Mutational Analysis of a Minibinder against Inducible Ornithine Decarboxylase

The target was the inducible isozyme of bacterial ornithine decarboxylase, possibly a single domain of it.

Target sequence: MSYQLCIKNNEDRYKGYTIRQLCQEMHDLYVSRNVKQLQKDLFRKATLPEYVLNPHDANIELVRNKVELVPLTDIVGRVAAEGALPYPPGVLCVVPGERWSPTAQKYFLALEEGINTLPGFAPEIQGVYLQKDPDGRTRAYGYVLTDY

Starting binder sequence: HREEYLRLRERNREEAMRQAKEFFDEFSKKNPDFKDLFKDFFDDDDDWDDYNFAAQLASFIERLRSR

Predicted complex (target, then binder):
Amino acid sequence: MSYQLCIKNNEDRYKGYTIRQLCQEMHDLYVSRNVKQLQKDLFRKATLPEYVLNPHDANIELVRNKVELVPLTDIVGRVAAEGALPYPPGVLCVVPGERWSPTAQKYFLALEEGINTLPGFAPEIQGVYLQKDPDGRTRAYGYVLTDY
Amino acid sequence: HREEYLRLRERNREEAMRQAKEFFDEFSKKNPDFKDLFKDFFDDDDDWDDYNFAAQLASFIERLRSR
Repeated sequence: MSYQLCIKNNEDRYKGYTIRQLCQEMHDLYVSRNVKQLQKDLFRKATLPEYVLNPHDANIELVRNKVELVPLTDIVGRVAAEGALPYPPGVLCVVPGERWSPTAQKYFLALEEGINTLPGFAPEIQGVYLQKDPDGRTRAYGYVLTDY
Repeated sequence: HREEYLRLRERNREEAMRQAKEFFDEFSKKNPDFKDLFKDFFDDDDDWDDYNFAAQLASFIERLRSR
């Protein structure tokens, strides 16, 4: 019992799964996208993103609607209008006013892939917006500053 | 200014490491077999990214069980 997933009956994808089998699928995704290293690099002092303006001034730009919503595939080099925060750990991975880095882009795109390939994988994320395309695929977007 | 940004980033780094380990430790106390399950998937003993992976999986499991 402790190792059985024990989900509601209308989810055929995981019928009969153990927690270990679910863990293996999520682990395989994280390995394929190098997610554990991306998580380390998000917070390493040596790999911090470029600071462009302080979070307060970025928020002023946001309140004045000087922002643009762009897909994460196009977001590297753009200045974050909002912080981006997955739960867990509930700590800002992207800070308002810093330039979006390839590390942050790849991390959130890996989460996007998990949402599309692991039914029920739906991390709570602030500052990254998920929109479903007409074909049912979820795409991630973020707000960036237009004047920077 | 830039110095304030660097202090924020250092606090974020420390808090991320702390929260991931605390979440994993709390979950492991309530689910003692969970820690043994994850030993095959850890890269090293006490890296916060392994704890964060475990926390994210736990959240995924709880979401599936609540549906």

All structures and binding outcomes described here were computed predictions rather than measurements.

(1) The first design introduced L6T into helix 1, where Leu6 only grazed target Leu48. The variant showed reduced predicted binding, so the starting binder remained the parent sequence. Thr6 made no stable contact, and threonine's lower helix propensity may have mattered more than that small loss.

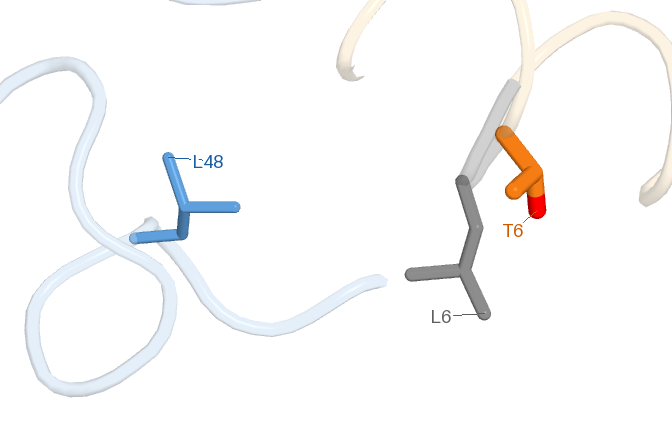
L6T is shown near target Leu48, with the old side chain gray, the new one orange and the target residue blue. Each close-up shows one of several predicted models, with close polar atoms joined by dashes; only those that persist from model to model count as bonds in the text.

(2) F38W, F53I and I61R were made together. Phe38 had touched target Cys23, Phe53 target Cys23, Met26, His27, Tyr30 and Lys36, and Ile61 target Leu5 and Ile19. For this variant, modelled binding deteriorated. The binder shifted, and although Trp38 kept its contact, Ile53 and Arg61 were largely disengaged. Lost hydrophobic packing was the likely cause, but no mutation was isolated.

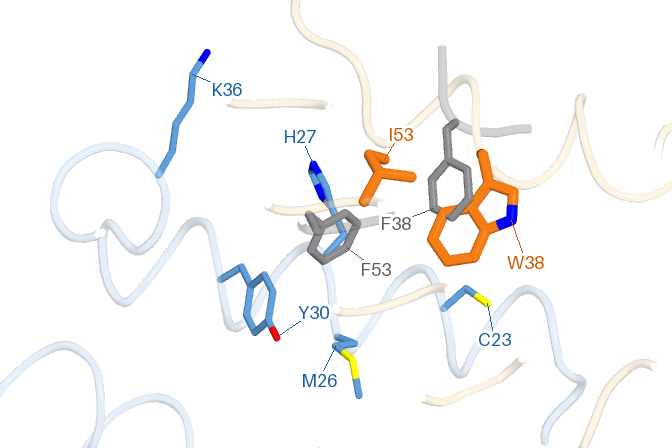
F53I and F38W are shown with target Cys23, Met26, His27, Tyr30 and Lys36.

(3) D40F replaced a helix 2 aspartate that formed a salt bridge with target Arg20. The prediction marked it as a worse binder. Phe40 lay against target His27, which apparently did not compensate for the missing charge pair and contacts lost elsewhere.

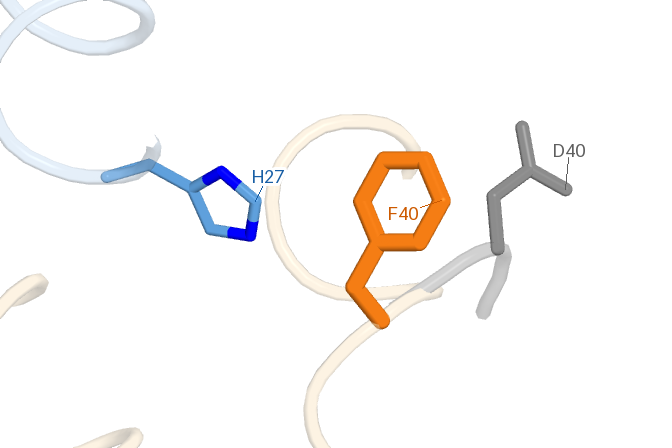
D40F is shown near target His27, with the old binder superimposed on the new pose.

(4) R9E, F60I and I61L were combined. Arg9 had paired with target Glu98, hydrogen-bonded to the target backbone at Leu42 and Cys93, and touched target Leu48 and Val95. Phe60 had contacted target Leu22, Leu118, Gly120 and Phe121, and Ile61 target Leu5 and Ile19. The variant showed greatly reduced predicted binding. It could not be placed reliably, so repulsion between binder Glu9 and target Glu98 was only one possible cause.

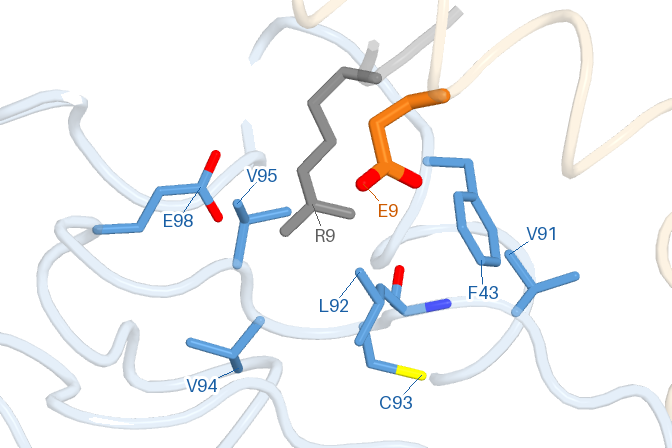
R9E is shown with target residues including Cys93, Val95 and Glu98.

(5) D50Q neutralised a helix 3 aspartate paired with target Lys36. Binding was predicted to persist essentially unchanged, and the mutation was not retained. Gln50 had no lasting contact, suggesting that this salt bridge was dispensable.

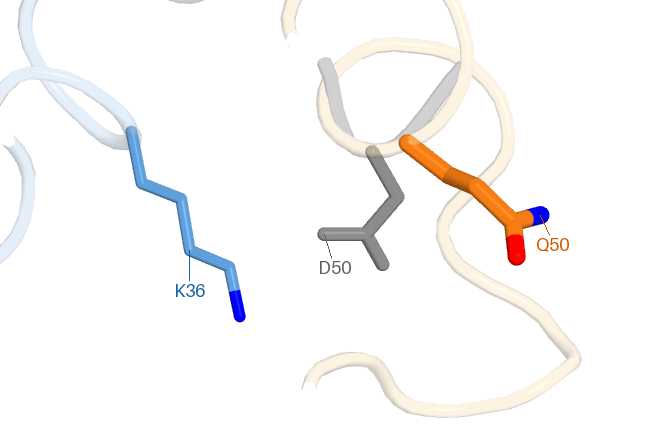
D50Q is shown beside target Lys36.

(6) D49E lengthened the neighbouring aspartate, which touched target Lys36 and formed a salt bridge with target Lys40. The design was computed to be a better binder and became the parent sequence. Glu49 kept both interactions and also reached target Gln39. The extra methylene probably fitted the carboxylate better to this basic surface.

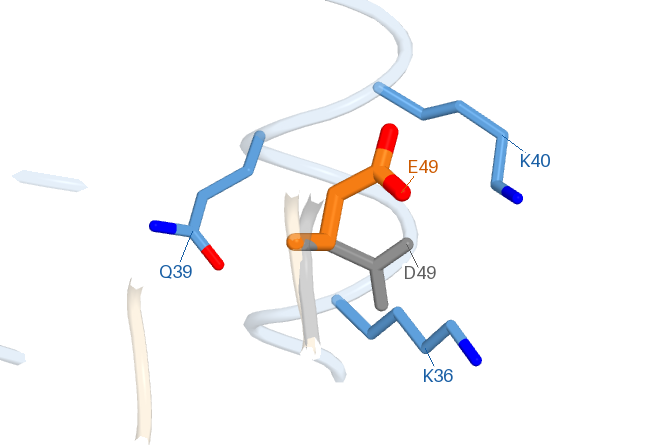
D49E is shown with target Lys36, Gln39 and Lys40.

(7) L37V shortened a helix 2 leucine resting on target Ile19, Arg20 and Cys23. The variant showed about the same predicted binding and was not adopted. Val37 reached all three residues, so a smaller aliphatic group appeared sufficient.

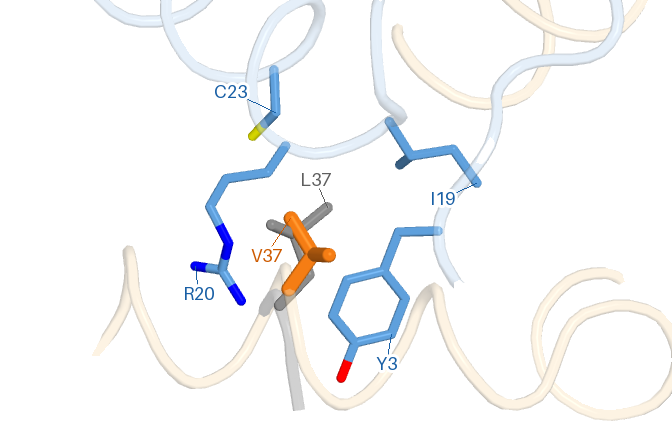
L37V is shown with target Tyr3, Ile19, Arg20 and Cys23.

(8) R9Q, R63W and L64I altered the Arg9 network around target Glu98 and the end of helix 3. Arg63 had hydrogen-bonded to target Asn9 and Ala122, while Leu64 touched target Ile7, Tyr14 and Leu22 and bonded through its backbone to target Lys8 and Asn9. Modelled binding deteriorated sharply. Gln9 made only a hydrogen bond to the target Leu92 backbone, Trp63 met target Pro119 and Gly120, and Ile64 met target Leu5, Tyr14 and Leu22. The lost polar interactions plausibly contributed.

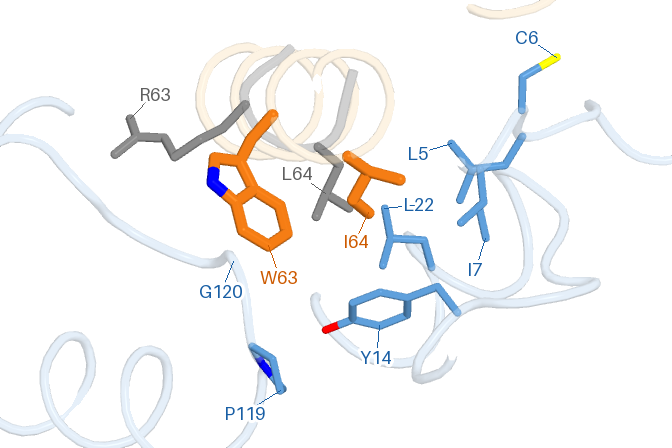
L64I and R63W are shown with target residues including Leu5, Tyr14, Leu22, Pro119 and Gly120.

(9) R9F, R13W and A16L placed bulky hydrophobic groups along helix 1. Arg9 had paired with target Glu98, Arg13 had touched target Phe43, and Ala16 target Phe43, Pro89 and Val91. The prediction indicated a much worse binder. No dependable binding geometry emerged, leaving crowding and the loss of charge pairing as conjectures.

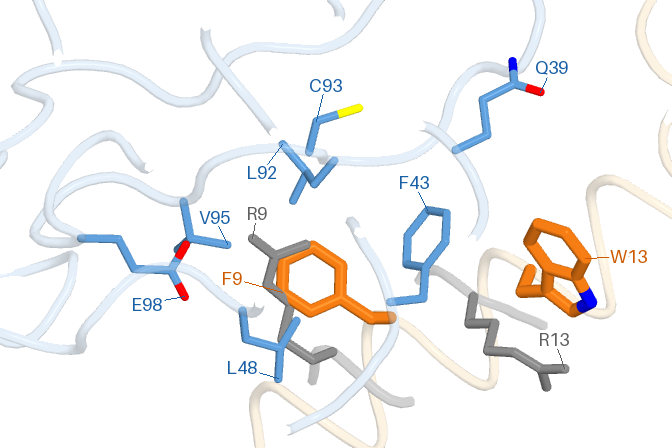
R9F and R13W are shown with target residues including Phe43, Val95 and Glu98.

(10) D40S, W48F and R65E were introduced together. Asp40 had paired with target Arg20, Trp48 had covered target Gln39 and Phe43, and Arg65 had hydrogen-bonded to the target Leu5 backbone. The variant showed reduced predicted binding. Ser40 held target Arg20 by a hydrogen bond alone, Phe48 kept only target Phe43, and Glu65 bonded to the target Cys6 backbone. Binder positions 40 and 49 both lost salt bridges, which may have contributed.

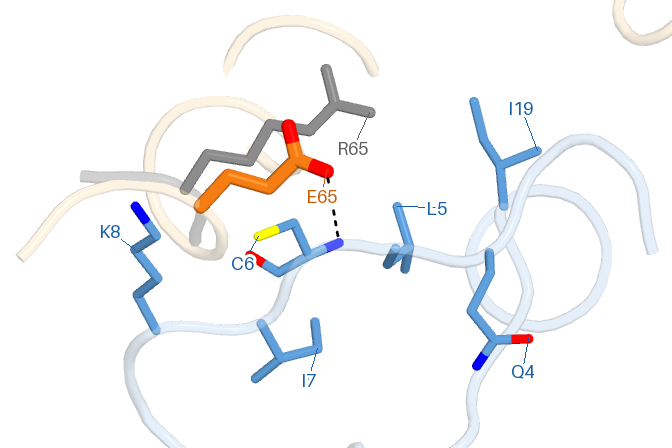
R65E is shown with target Gln4 through Lys8 and Ile19.

(11) L64I alone replaced the leucine lying against target Ile7, Tyr14 and Leu22. Computed binding remained about the same, and the parent sequence was kept. Ile64 preserved that packing and added target Leu5, perhaps offsetting its lost backbone hydrogen bonds. The decline in design 8 therefore probably required R9Q, R63W or both.

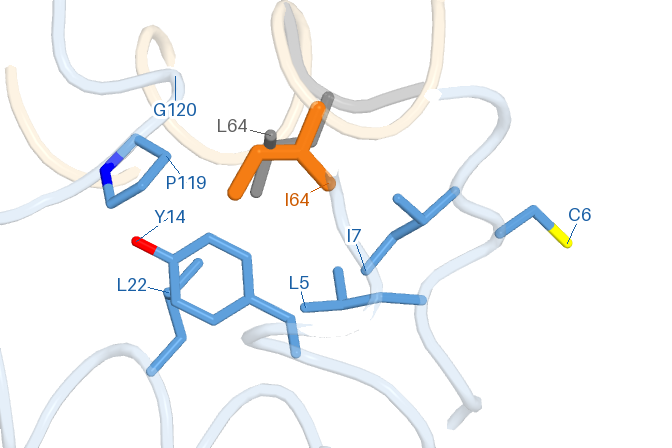
L64I is shown with target residues including Leu5, Ile7, Tyr14 and Leu22.

(12) D33E, L57F and R65E were combined. Asp33 had only brushed target Met1 and Tyr3, Leu57 had contacted target Leu22, Cys23 and Met26, and Arg65 had bonded to the target Leu5 backbone. The design was predicted to be a better binder and became the parent sequence, with D49E retained. Glu33 rested on target Tyr3, Phe57 added target Ile19, and Glu65 hydrogen-bonded to target Tyr3 and the target Cys6 backbone. Binder Phe34 also engaged target Tyr3 and Ile19. Fuller hydrophobic packing and closer contact with the target's N-terminal loop probably helped, although no single mutation could be credited.

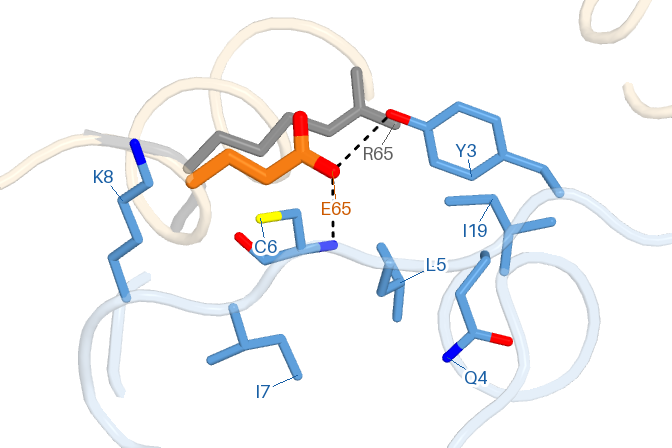
R65E is shown with target Tyr3 through Lys8 and Ile19.

(13) N12S shortened a helix 1 asparagine that touched target Phe43 and Val91 and hydrogen-bonded to the target Leu92 backbone. The variant showed weaker predicted binding. Ser12 scarcely reached target Val91, and binder Leu8 lost contact with target Val95. Serine was probably too short to supply both packing and a hydrogen bond.

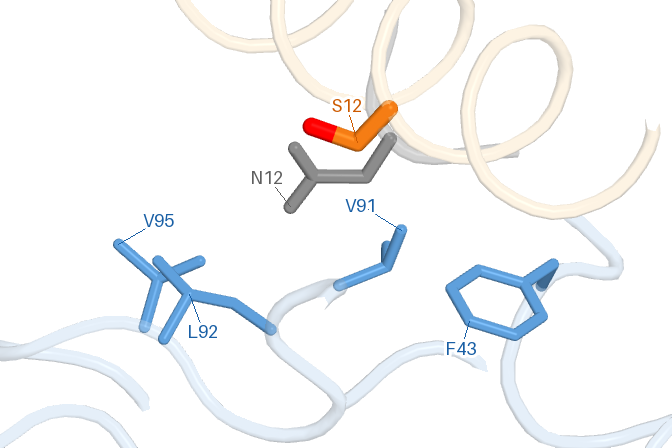
N12S is shown with target Phe43, Val91, Leu92 and Val95.

(14) Y5P, R9K and N52S were made together. Tyr5 had contacted target Tyr51, Val95 and Glu98, Arg9 had paired with the same glutamate, and Asn52 had grazed target Gln39, Pro88, Pro89 and Tyr107. Modelled binding deteriorated greatly. Pro5 kept only target Tyr51, Lys9 preserved the salt bridge, and Ser52 hydrogen-bonded to target Gln39. Proline removed an aromatic ring and a hydrogen bond, and may also have destabilised helix 1.

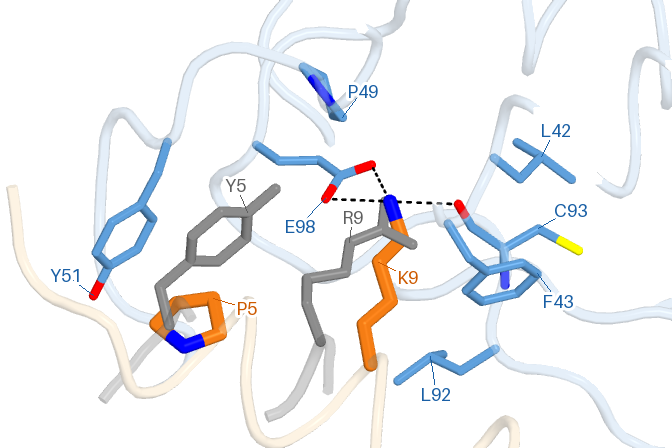
R9K and Y5P are shown with target residues including Phe43, Tyr51, Cys93 and Glu98.

(15) F60L replaced the helix 3 ring seated against target Leu22, Gly120 and Phe121. The prediction identified a far worse binder. The binder moved, Leu60 instead met target Met26, Tyr30 and Pro123, and both other helices lost contacts. The large, flat ring probably helped hold the whole binder in position, consistent with design 4, which contained F60I.

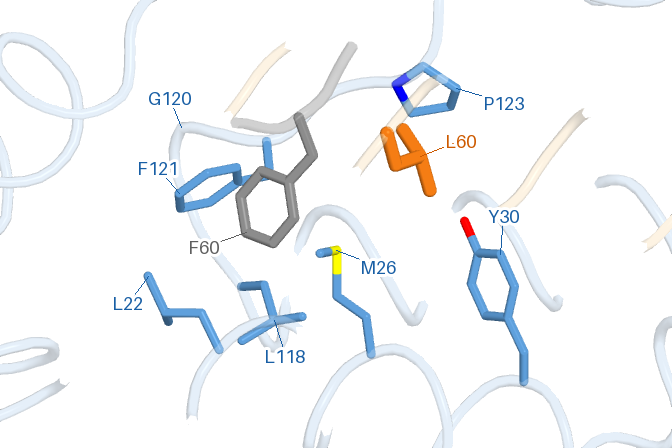
F60L is shown with target residues including Leu22, Met26, Tyr30, Phe121 and Pro123.

(16) R9K alone replaced the arginine that bonded to target Leu42, Cys93 and Glu98 and touched target Leu48, Pro49 and Val95. The variant showed essentially unchanged predicted binding and was not adopted. Lys9 lost target Leu42 and Pro49 but kept the rest, including the salt bridge. A long cationic side chain thus seemed sufficient, implicating Y5P, N52S or the combination of mutations in design 14.

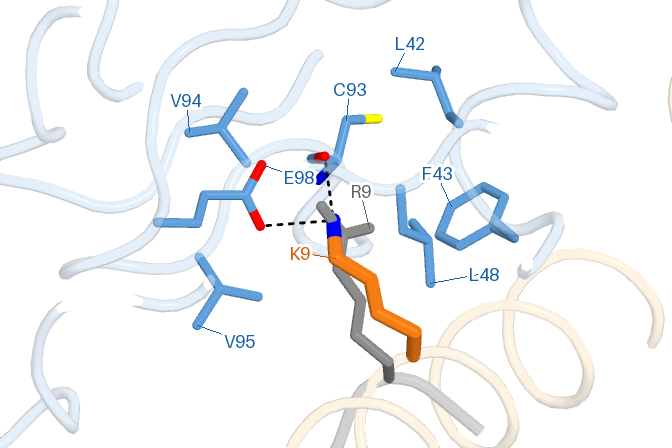
R9K is shown with target residues including Leu48, Cys93, Val95 and Glu98.

Design 12 was the best overall. It carried D33E, D49E, L57F and R65E, had a confidently modelled interface, and was predicted to bind far better than the starting binder.

Final sequence: HREEYLRLRERNREEAMRQAKEFFDEFSKKNPEFKDLFKDFFDDDDDWEDYNFAAQFASFIERLESR

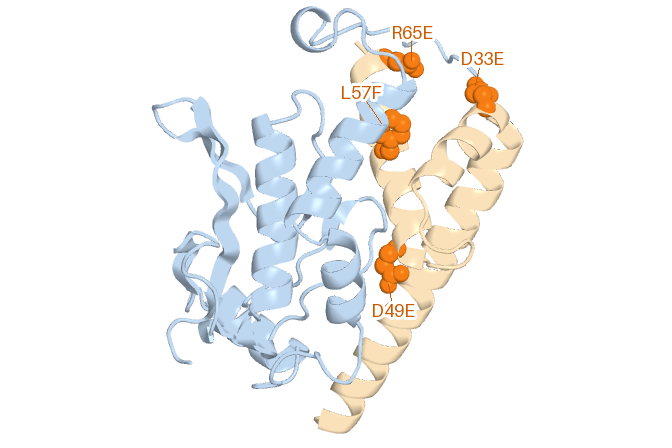
The final complex is shown with the target pale blue, the binder pale orange and the mutated side chains as orange spheres.

The predictions favored large hydrophobic side chains on helix 3, facing the target surface around Leu22, Met26 and Phe121. Evidence was clearest for binder Phe60, whereas Phe53 and Phe57 were supported only by combined mutations. On helix 1, they favored asparagine at position 12 and arginine or lysine at position 9, opposite target Glu98, with less direct support for Tyr5. Acidic residues suited binder positions 40 and 49, opposite target Arg20 and Lys40, with glutamate preferred at 49. Binder Glu33 and Glu65 plausibly helped at the target's N-terminal loop, while L37V, D50Q and L64I were each tolerated.

The predictions disfavored replacing the binder's Phe60 ring with an aliphatic group, shortening Asn12, and placing phenylalanine at position 40 or threonine at position 6. Designs that removed the positive charge at position 9 or put proline at position 5 were also predicted to bind far worse, although each carried other mutations.